# A Methionine in a Loop, and the Binder Around It

One loop methionine draws more of this binder's side chains than most of its neighbors do. It belongs to a DUF2808 domain-containing protein from Leptolyngbyaceae, and the sequence here may be one domain of that protein. The partner is a 72-residue minibinder.

Target sequence: MLLQAQPAETQTKTPIQAEQKDAPLPPLPANCRPLPLVGGDGSAVTKTASVPGMRVPIPGPLPSIGVRNNWNTDWFVPSGQAFRTYRVVFMPHSDAEYSVNMTLKYPDESIDQFYRERGRRFTANKVVVIDTSPRTDLQPFQVNTNIGGLQSVGARYTVAVAGCL

Starting binder sequence: MSQEQLDIIAEAVKKKLDKRLPLPEGAELIVEPEPEGEEYYLVIRIRSKDGELKHKLKIEPNFDEEDFEDLE

Structure prediction before any mutation:
């Protein structure tokens, strides 16, 4: 998948009015390991927040149908690793109001929502770093971010997750 | 899923977004179905004088409520 090429080509198609470049993510501390994306390559992803998803009522006996937004991103936590902390690095590239949720997912089906903001204004290219500690008796198998909201449609951001020893 | 069903879905999505999405003045919202093999997508475009935002979103069986906004 060539997700990085699409965002760059999109920016090229509107170059006259671009005022600022997307700031790169800061380097990770030496004790941190980037986590791999689920369904993608590498650890960092740049997204433009889509319109919200919705359920679509269809008359008749058909099952419920949904249209999923692009607001969720997942990272694998490799088995056999006992990270002391998980670090989410969120870089907005637009001055916008984002709704943000961050969650650790555990193999016993428990979850830990360790960060939640509803409609918080973030500043373009001002990085946000959120650290969390997992349970002492179990490591998560995934980290999730949900970054979007009605006021963030079209807002661009980069996000990555690391495990730190 | 038939083309007729896909058109109904696309129209319903467009109506919900037209009511709730804060669009720039003069922007146009276009919602079109796009089947790919056994999977179905909606292509959503917001065209304005400043450019075009485009997303291709999958039509799937119902998800957890956390994946959706209630737009009525």
């Amino acid at each position: 998948m060539l997700l990085q090429a699409q965002p760059a080509e999109t920016q090229t198609k509107t170059p006259i009015q671009a005022e600022q470049k997307d700031a790169p993510l800061p380097p990770l501390p030496a004790n941190c390991r980037p986590l791999p994306l689920v369904g993608g390559d590498g650890s960092a992803v740049t997204k433009t927040a889509s319109v919200p998803g919705m359920r679509v009522p269809i008359p008749g006996p058909l099952p419920s149908i949904g249209v999923r937004n692009n607001w969720n991103t997942d990272w694998f936590v490799p088995s056999g690793q006992a990270f002391r902390t998980y670090r989410v690095v969120f870089m907005p590239h637009s001055d916008a109001e984002y709704s943000v949720n961050m969650t650790l997912k555990y193999p016993d089906e428990s979850i830990d929502q360790f960060y939640r903001e509803r409609g918080r204004r973030f500043t373009a290219n001002k990085v946000v770093v959120i650290d969390t500690s997992p349970r002492t008796d179990l490591q998560p198998f995934q980290v999730n971010t949900n970054i979007g909201g009605l006021q963030s449609v079209g807002a661009r951001y980069t996000v990555a997750v690391a495990g730190c020893l | 899923m038939s083309q007729e069903q896909l058109d109904i879905i696309a129209e319903a999505v467009k109506k919900k977004l037209d009511k709730r999405l804060p669009l720039p003045e003069g922007a146009e919202l276009i919602v079109e179905p796009e089947p790919e093999g056994e999977e179905y997508y909606l292509v959503i475009r917001i065209r304005s004088k400043d450019g075009e935002l485009k997303h291709k979103l999958k039509i799937e069986p119902n998800f957890d409520e956390e994946d959706f906004e209630d737009l009525e």

The methionine is the target's M54. In the starting model, the binder's V13, K16 and L17, all on helix 1, press against it, and F68 reaches it from a loop near the binder's C-terminus. Around it lie the target's S50, V51, P52, G53 and R55, with V67 and R68 on a nearby stretch. The binder's strand 3, residues 53 to 60, covers much of the rest.

All structures and outcomes here are computed, not measured: each effect is read from how a structure prediction model scores the interface. Each step applies one mutation to the template, the best-scoring design so far, and a mutation is carried forward only if it scores above that template.

## Step 1: F68R

Position 68 is in the binder's C-terminal loop. What happens when its phenylalanine becomes arginine?

F68R scores below the template, so F68 stays. In the template, F68 packs against the target's G53, M54, R55, G66 and V67, a largely nonpolar surface with one positive charge. With R68, the model no longer places this residue confidently, so no new contacts can be read. A likely reason is that a charged side chain suits this nonpolar patch poorly, and R55 adds a like charge nearby.

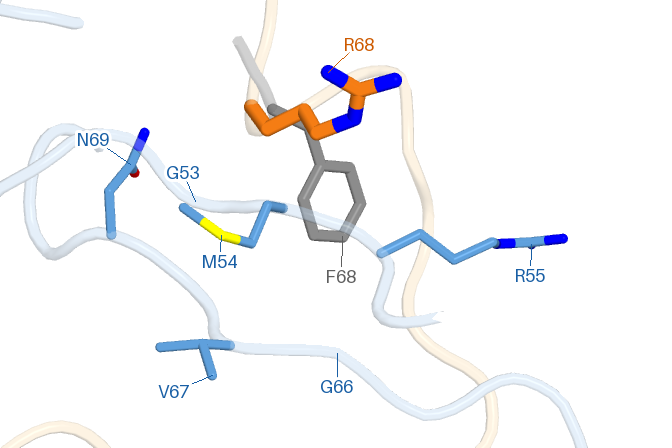
Close-up of F68R, with the old side chain in gray, the new one in orange, and the target's G53, M54, R55, G66, V67 and N69 in blue. In every panel, a dashed line is a polar contact in that particular model; the description keeps to bonds found in a majority of the models.

## Step 2: N62D

N62 sits in the loop just after strand 3. Does it matter if its amide becomes an acid?

Hardly: N62D scores level with the template, which is kept. N62 packs on the target's R55, and its backbone hydrogen-bonds with the backbone of S64. D62 keeps the backbone bond but loses the packing on R55. Elsewhere, the binder's L71 moves from P52 toward W71 and G149. Since the two side chains are close in size and the backbone bond survives, a small effect is plausible.

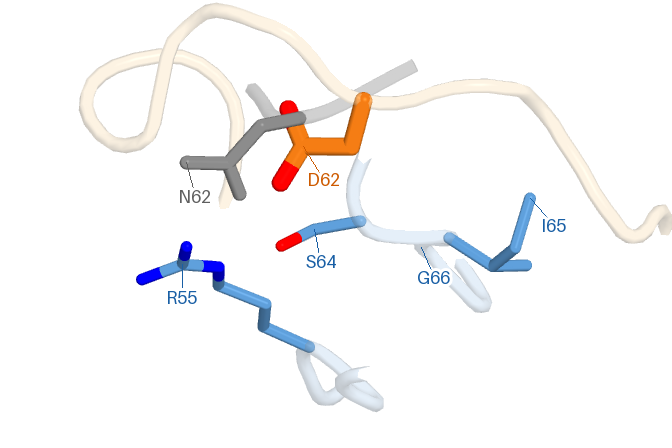
Close-up of N62D with the target's R55, S64, I65 and G66.

## Step 3: A12G

A12 is on helix 1, one residue before V13. What does removing its methyl group do?

The score stays about where it was, and the template keeps A12. Alanine only grazes the target's V56, and so does glycine. L71, far along the chain, loses its packing on P52 and L150, yet the score does not follow. The probable reason is simply that little side chain was there to lose.

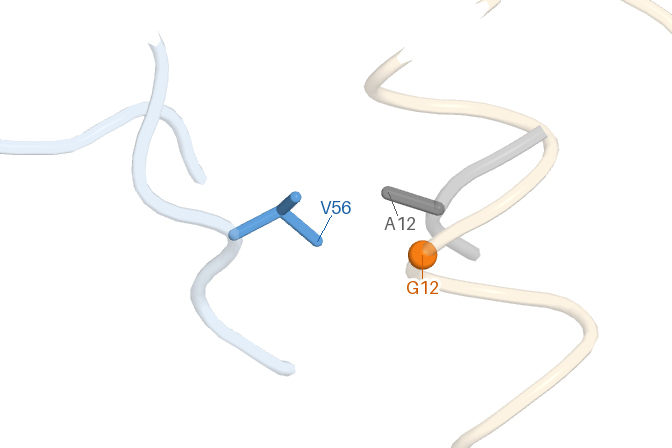
Close-up of A12G with the target's V56.

## Step 4: V13Q

V13 faces the methionine from helix 1. Is a longer, polar side chain better or worse here?

V13Q scores above the template and is carried forward. V13 packed on M54 alone. Q13 still packs on M54, adds V67, and its side chain hydrogen-bonds to the backbone of P52. Neighbors shift too: A12 now packs on M54, while L17 no longer does. Glutamine probably helps because it can touch the nonpolar surface and also satisfy a polar backbone group, which valine's side chain cannot do.

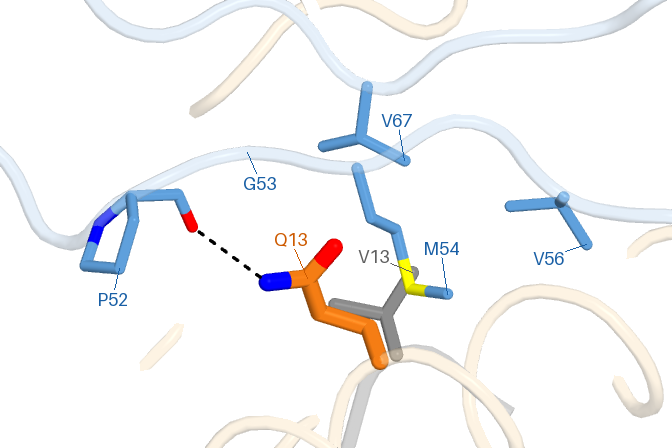
Close-up of V13Q with the target's P52, G53, M54, V56 and V67.

## Step 5: L57M

In the middle of strand 3, L57 points at the target. How does methionine compare with leucine?

L57M comes out above the template, so M57 joins Q13 in the new one. L57 packed on V67 only, whereas M57 packs on V51, V67 and N69. Nearby, the binder's D67 gains a hydrogen bond to N72 and a backbone bond with N69. Methionine's longer, flexible nonpolar chain may let it reach more of this surface, though the changes around D67 could also contribute.

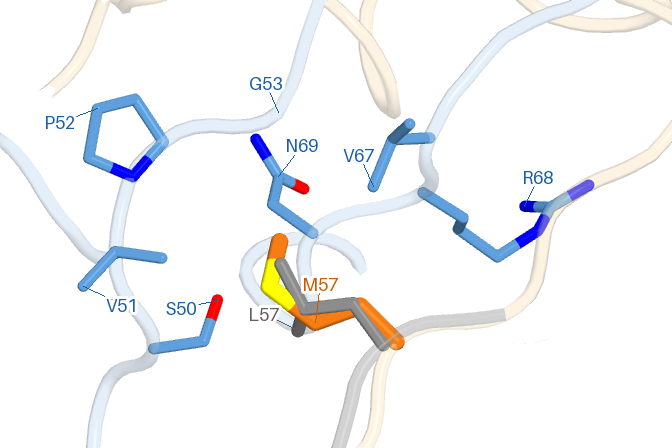
Close-up of L57M with the target's S50, V51, P52, G53, V67, R68 and N69.

## Step 6: L17V

L17 lies one helical turn on from Q13. Can it be trimmed to valine?

It can, at no predicted gain: L17V scores on a par with the template, and L17 remains. Leucine packs on V51 and P52; valine keeps V51 and loses P52. Q13 picks up packing on V67 while I44 lets go of V51. Valine is smaller but equally nonpolar, which fits a contact that shrinks without disappearing.

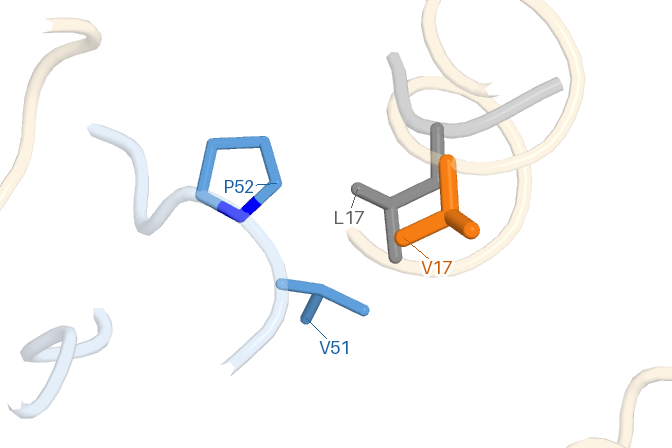
Close-up of L17V with the target's V51 and P52.

## Step 7: Q13N

Asparagine carries the same amide as glutamine on a shorter chain. Is the amide enough at position 13?

Q13N falls far below the template, which keeps Q13. Glutamine's side chain hydrogen-bonds to the backbone of P52 and packs on M54. For N13 the model offers no placement it trusts, so neither contact can be confirmed. The chemical group is unchanged, so the shorter reach is the likeliest culprit.

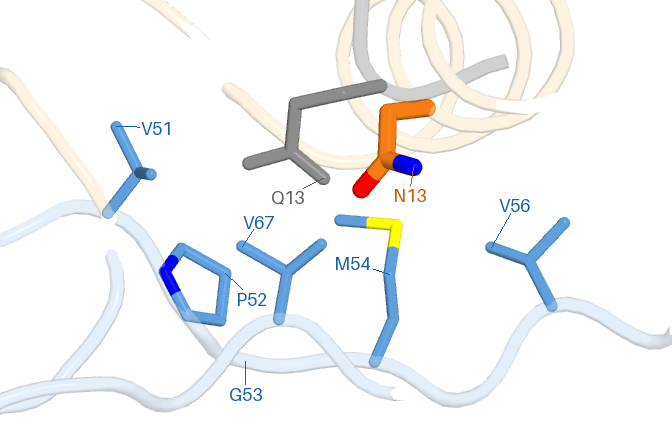
Close-up of Q13N with the target's V51, P52, G53, M54, V56 and V67.

## Step 8: D67N

D67 sits in the C-terminal loop, next to F68. What if its charge is removed while its size is kept?

The design with D67N scores far below the template, and D67 is retained. D67 forms a salt bridge with the target's R68, a hydrogen bond to N72 and a backbone bond with N69. N67 merely brushes N69 and N146. The disturbance spreads: F68 loses G66, V67 and its backbone bond with M54, while F63 moves onto R55 and I65. The lost contacts are clear, but they do not settle which of them accounts for so large a drop.

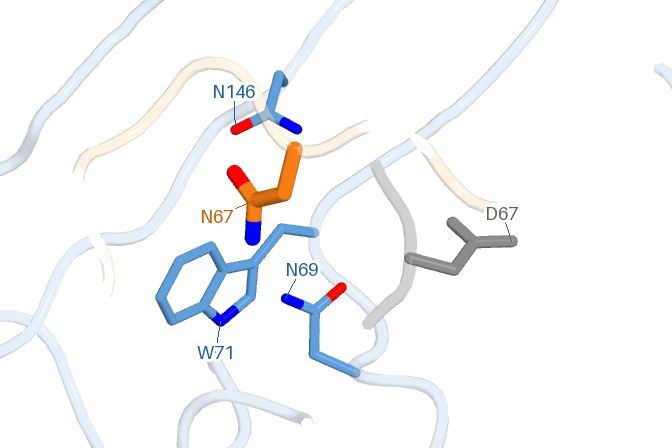
Close-up of D67N, the old binder laid onto the new pose, with the target's N69, W71 and N146.

## Step 9: M57E

Position 57 now holds methionine. Would glutamate, of similar length, serve as well?

No: M57E lands far below the template, so M57 stays. Methionine packs on V51, V67 and N69, two of them nonpolar. E57 has no pose the model is sure of, and its contacts cannot be compared. Length is similar, so the probable problem is placing a negative charge against nonpolar valines.

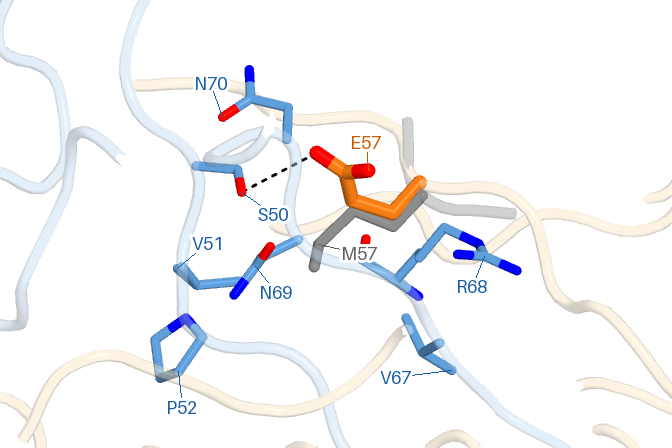
Close-up of M57E with the target's S50, V51, P52, V67, R68, N69 and N70.

## Step 10: L71F

L71 is the next-to-last residue of the binder. Does a larger, aromatic side chain change anything there?

L71F makes no real difference to the score, and L71 is kept. In this template, leucine only skims N146, and F71 settles on no target residue at all. The neighboring D70 loses its packing on P52. With so little contact before or after, a flat result is unsurprising.

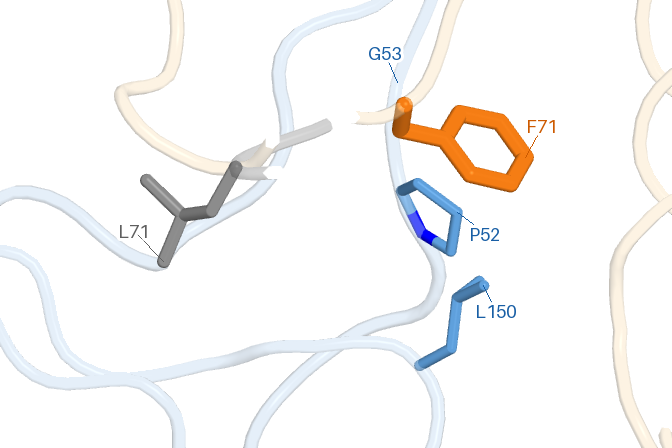
Close-up of L71F, the old binder laid onto the new pose, with the target's P52, G53 and L150.

## Step 11: I46Y

I46 is on strand 2, at the margin of the interface. What does tyrosine do in its place?

I46Y scores far below the template, which stays unchanged. Yet I46 had only light contact with V51 and V153, and Y46 has no lasting contact with the target. F68 also loses its backbone bond with M54, and D70 its packing on P52. The contacts do not explain a fall this large. The lesson is that a residue with few target contacts can still be costly to replace.

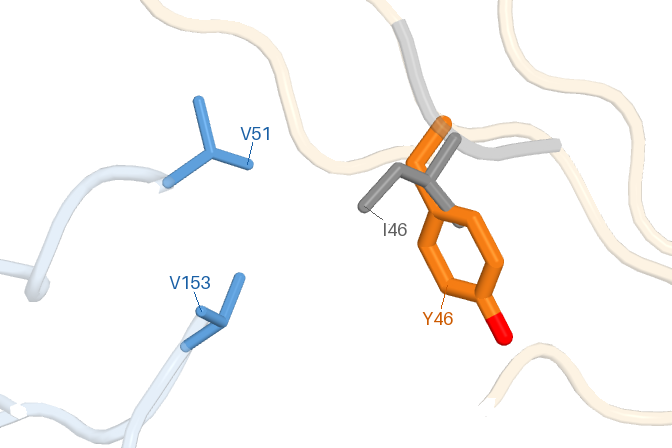
Close-up of I46Y with the target's V51 and V153.

## Step 12: E60T

E60 stands at the end of strand 3, opposite an arginine. What if its side chain becomes short and uncharged?

With E60T the score drops far below the template, so E60 remains. Glutamate packs on R68 and forms a salt bridge with it, while its backbone hydrogen-bonds with the backbone of G66. T60 preserves only the backbone bond. Small shifts occur elsewhere, including at H55, D67 and F68, but the lost attraction to R68 is a reasonable main suspect.

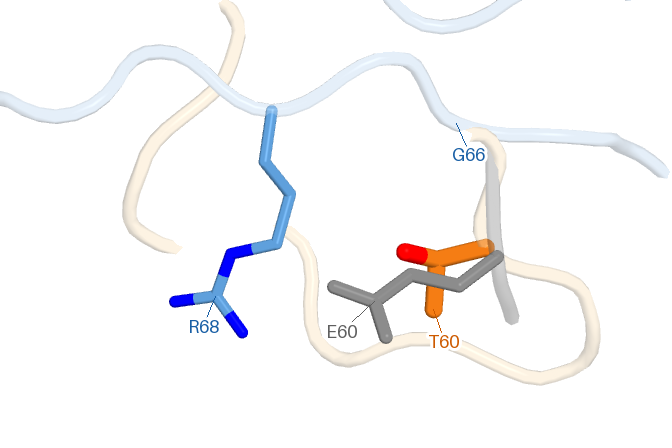
Close-up of E60T with the target's G66 and R68.

## Step 13: E69H

E69 follows F68 in the loop. Can histidine take over from glutamate?

E69H scores far below the template, and E69 is retained. Glutamate packs on the target's R55. H69 is not placed with confidence, so what replaces that contact is unknown. Histidine lacks glutamate's negative charge, which probably suited the positive R55.

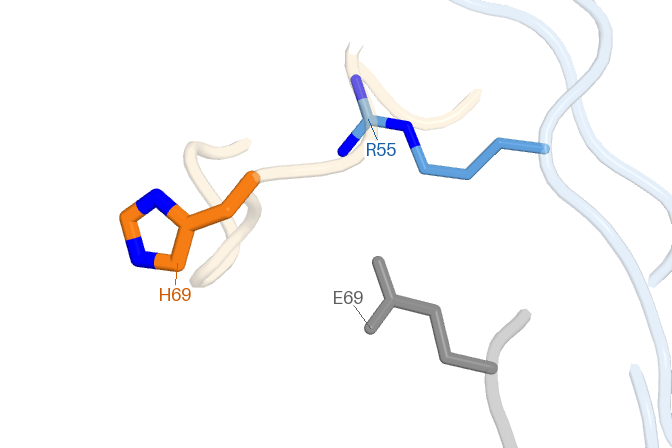
Close-up of E69H, the variant laid onto the earlier design's pose, with the target's R55.

## Step 14: E60R

Back at position 60, what does reversing the charge do?

E60R scores below the template, and E60 is kept once more. The salt bridge and packing with R68 vanish, as does the backbone bond with G66. The binder adopts a different pose, in which R60 has no stable contact with the target. Two arginines repel each other, which may be why the original arrangement is abandoned, though a changed pose makes any single cause uncertain.

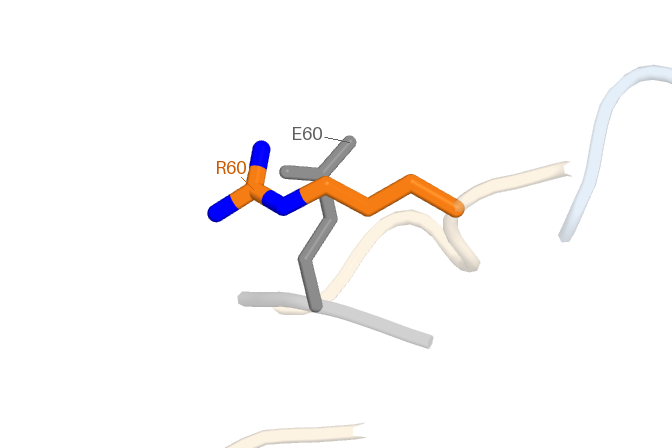
Close-up of E60R, the old binder laid onto the new pose, with no target residue close enough to be drawn.

## Step 15: L21W

L21 lies in the loop after helix 1. Does this spot accept a much larger side chain?

L21W puts the design far below the template, so L21 stays. Leucine packs on V153. For W21 the model gives no reliable position. Tryptophan is also largely nonpolar, so its bulk is the more likely obstacle.

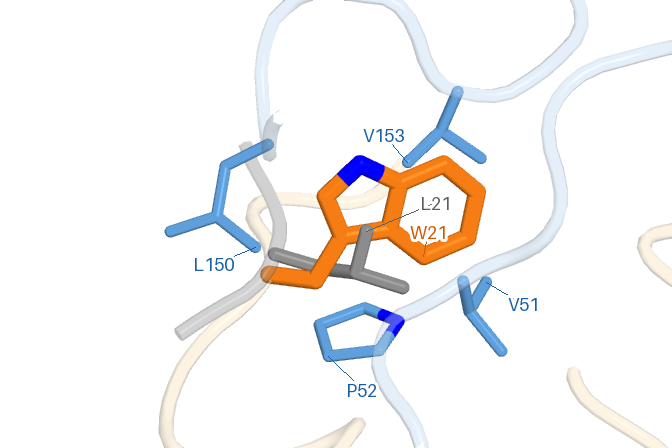
Close-up of L21W with the target's V51, P52, L150 and V153.

## Step 16: H55F

H55 is on strand 3, two residues before M57. What does exchanging one aromatic ring for a less polar one do?

H55F scores above the template and is carried forward with Q13 and M57. H55 packed on T48 and S50; F55 packs on those and on A49, V51 and V153. The gain comes even though D67 and F68 each lose a backbone bond, with N69 and M54, and D70 loses P52. Phenylalanine's nonpolar ring probably suits the added alanine and valines better than histidine's polar one.

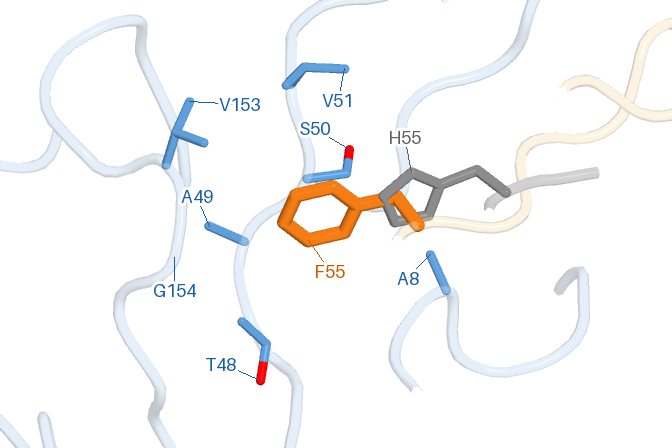
Close-up of H55F with the target's A8, T48, A49, S50, V51, V153 and G154.

## Step 17: D67E

The template now carries F55. Does lengthening the acid at position 67 by one carbon matter?

D67E and the template score about the same, and D67 stays. Aspartate packs on R68, bridges to it and hydrogen-bonds to N72. E67 keeps the salt bridge but gives up the other two, and F68 loses its packing on G66. The retained negative charge may help to keep the score level.

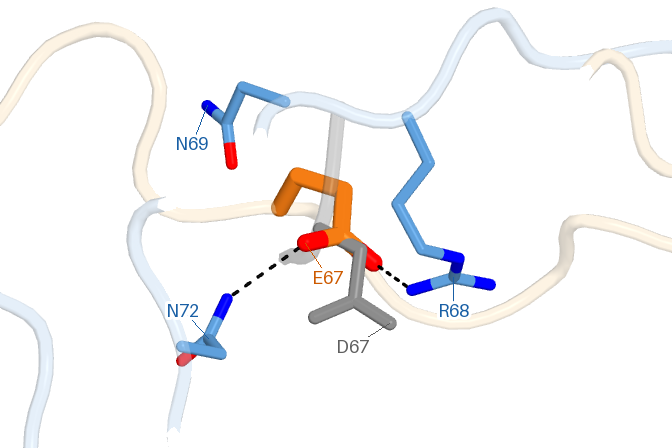
Close-up of D67E with the target's R68, N69 and N72.

## Step 18: F55V

Position 55 now has phenylalanine. Is any nonpolar side chain good enough there?

Valine is not: F55V scores far below the template, which keeps F55. The ring packs on T48, A49, S50, V51 and V153, while V55 holds only S50. L53 gains packing on V153, without rescuing the score. Both side chains are nonpolar, so size is the likely difference.

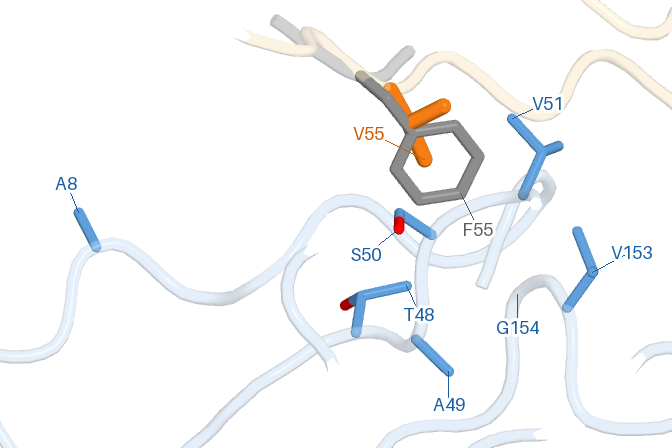
Close-up of F55V with the target's A8, T48, A49, S50, V51, V153 and G154.

## Step 19: D67T

What if position 67 loses its charge altogether and becomes threonine?

D67T scores level with the template, so D67 is kept. The salt bridge with R68 and the hydrogen bond to N72 both go, leaving T67 to graze N72 and N146. The contacts do not explain why this is tolerated when D67N was not. That earlier mutation was tried with H55 rather than F55, so the two results are not strictly comparable.

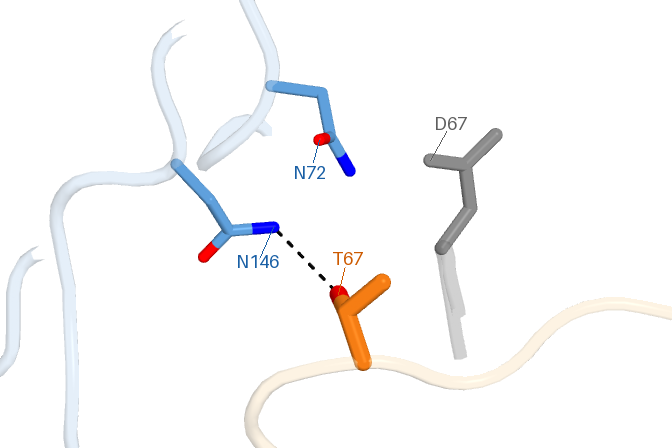
Close-up of D67T, the old binder laid onto the new pose, with the target's N72 and N146.

## The design that results

The best-scoring design carries V13Q, L57M and H55F, and it scores far above the starting binder. Its interface is modelled with confidence, but whether it binds is unknown.

Final binder sequence: MSQEQLDIIAEAQKKKLDKRLPLPEGAELIVEPEPEGEEYYLVIRIRSKDGELKFKMKIEPNFDEEDFEDLE

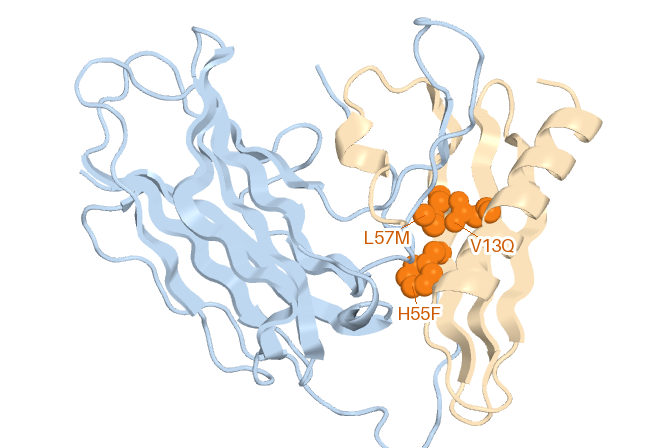
The whole final complex, target in pale blue and binder in pale orange, with the side chains that differ from the start as orange spheres.

## What this target wants from a binder

The predictions favor a nonpolar face with a few well-placed polar groups. Around M54, position 13 wants a side chain long enough to pack and to hydrogen-bond to the backbone of P52: glutamine scores above valine and far above asparagine. Position 68 favors phenylalanine over arginine, and position 17 accepts either leucine or valine.

On strand 3, position 57 wants a long nonpolar chain, with methionine above leucine and glutamate far below. Position 55 wants a large, nonpolar aromatic to cover T48 through V51 and V153; histidine and valine both score lower than phenylalanine. At position 21, leucine is favored over bulky tryptophan.

The target's arginines call for negative charge. Glutamate at position 60, facing R68, scores above both threonine and arginine, and glutamate at 69, near R55, scores above histidine. Position 67 is less clear: aspartate, glutamate and threonine score alike beside F55, while asparagine did poorly beside H55.

Positions 12, 62 and 71 tolerate the single mutations tried, so they offer little leverage on this evidence. Position 46 is a caution: isoleucine is favored over tyrosine for reasons the contacts do not show. Above all, the predictions advise against charge on the nonpolar patch, against shortened side chains at 13 and 55, and against giving up the glutamate that faces R68.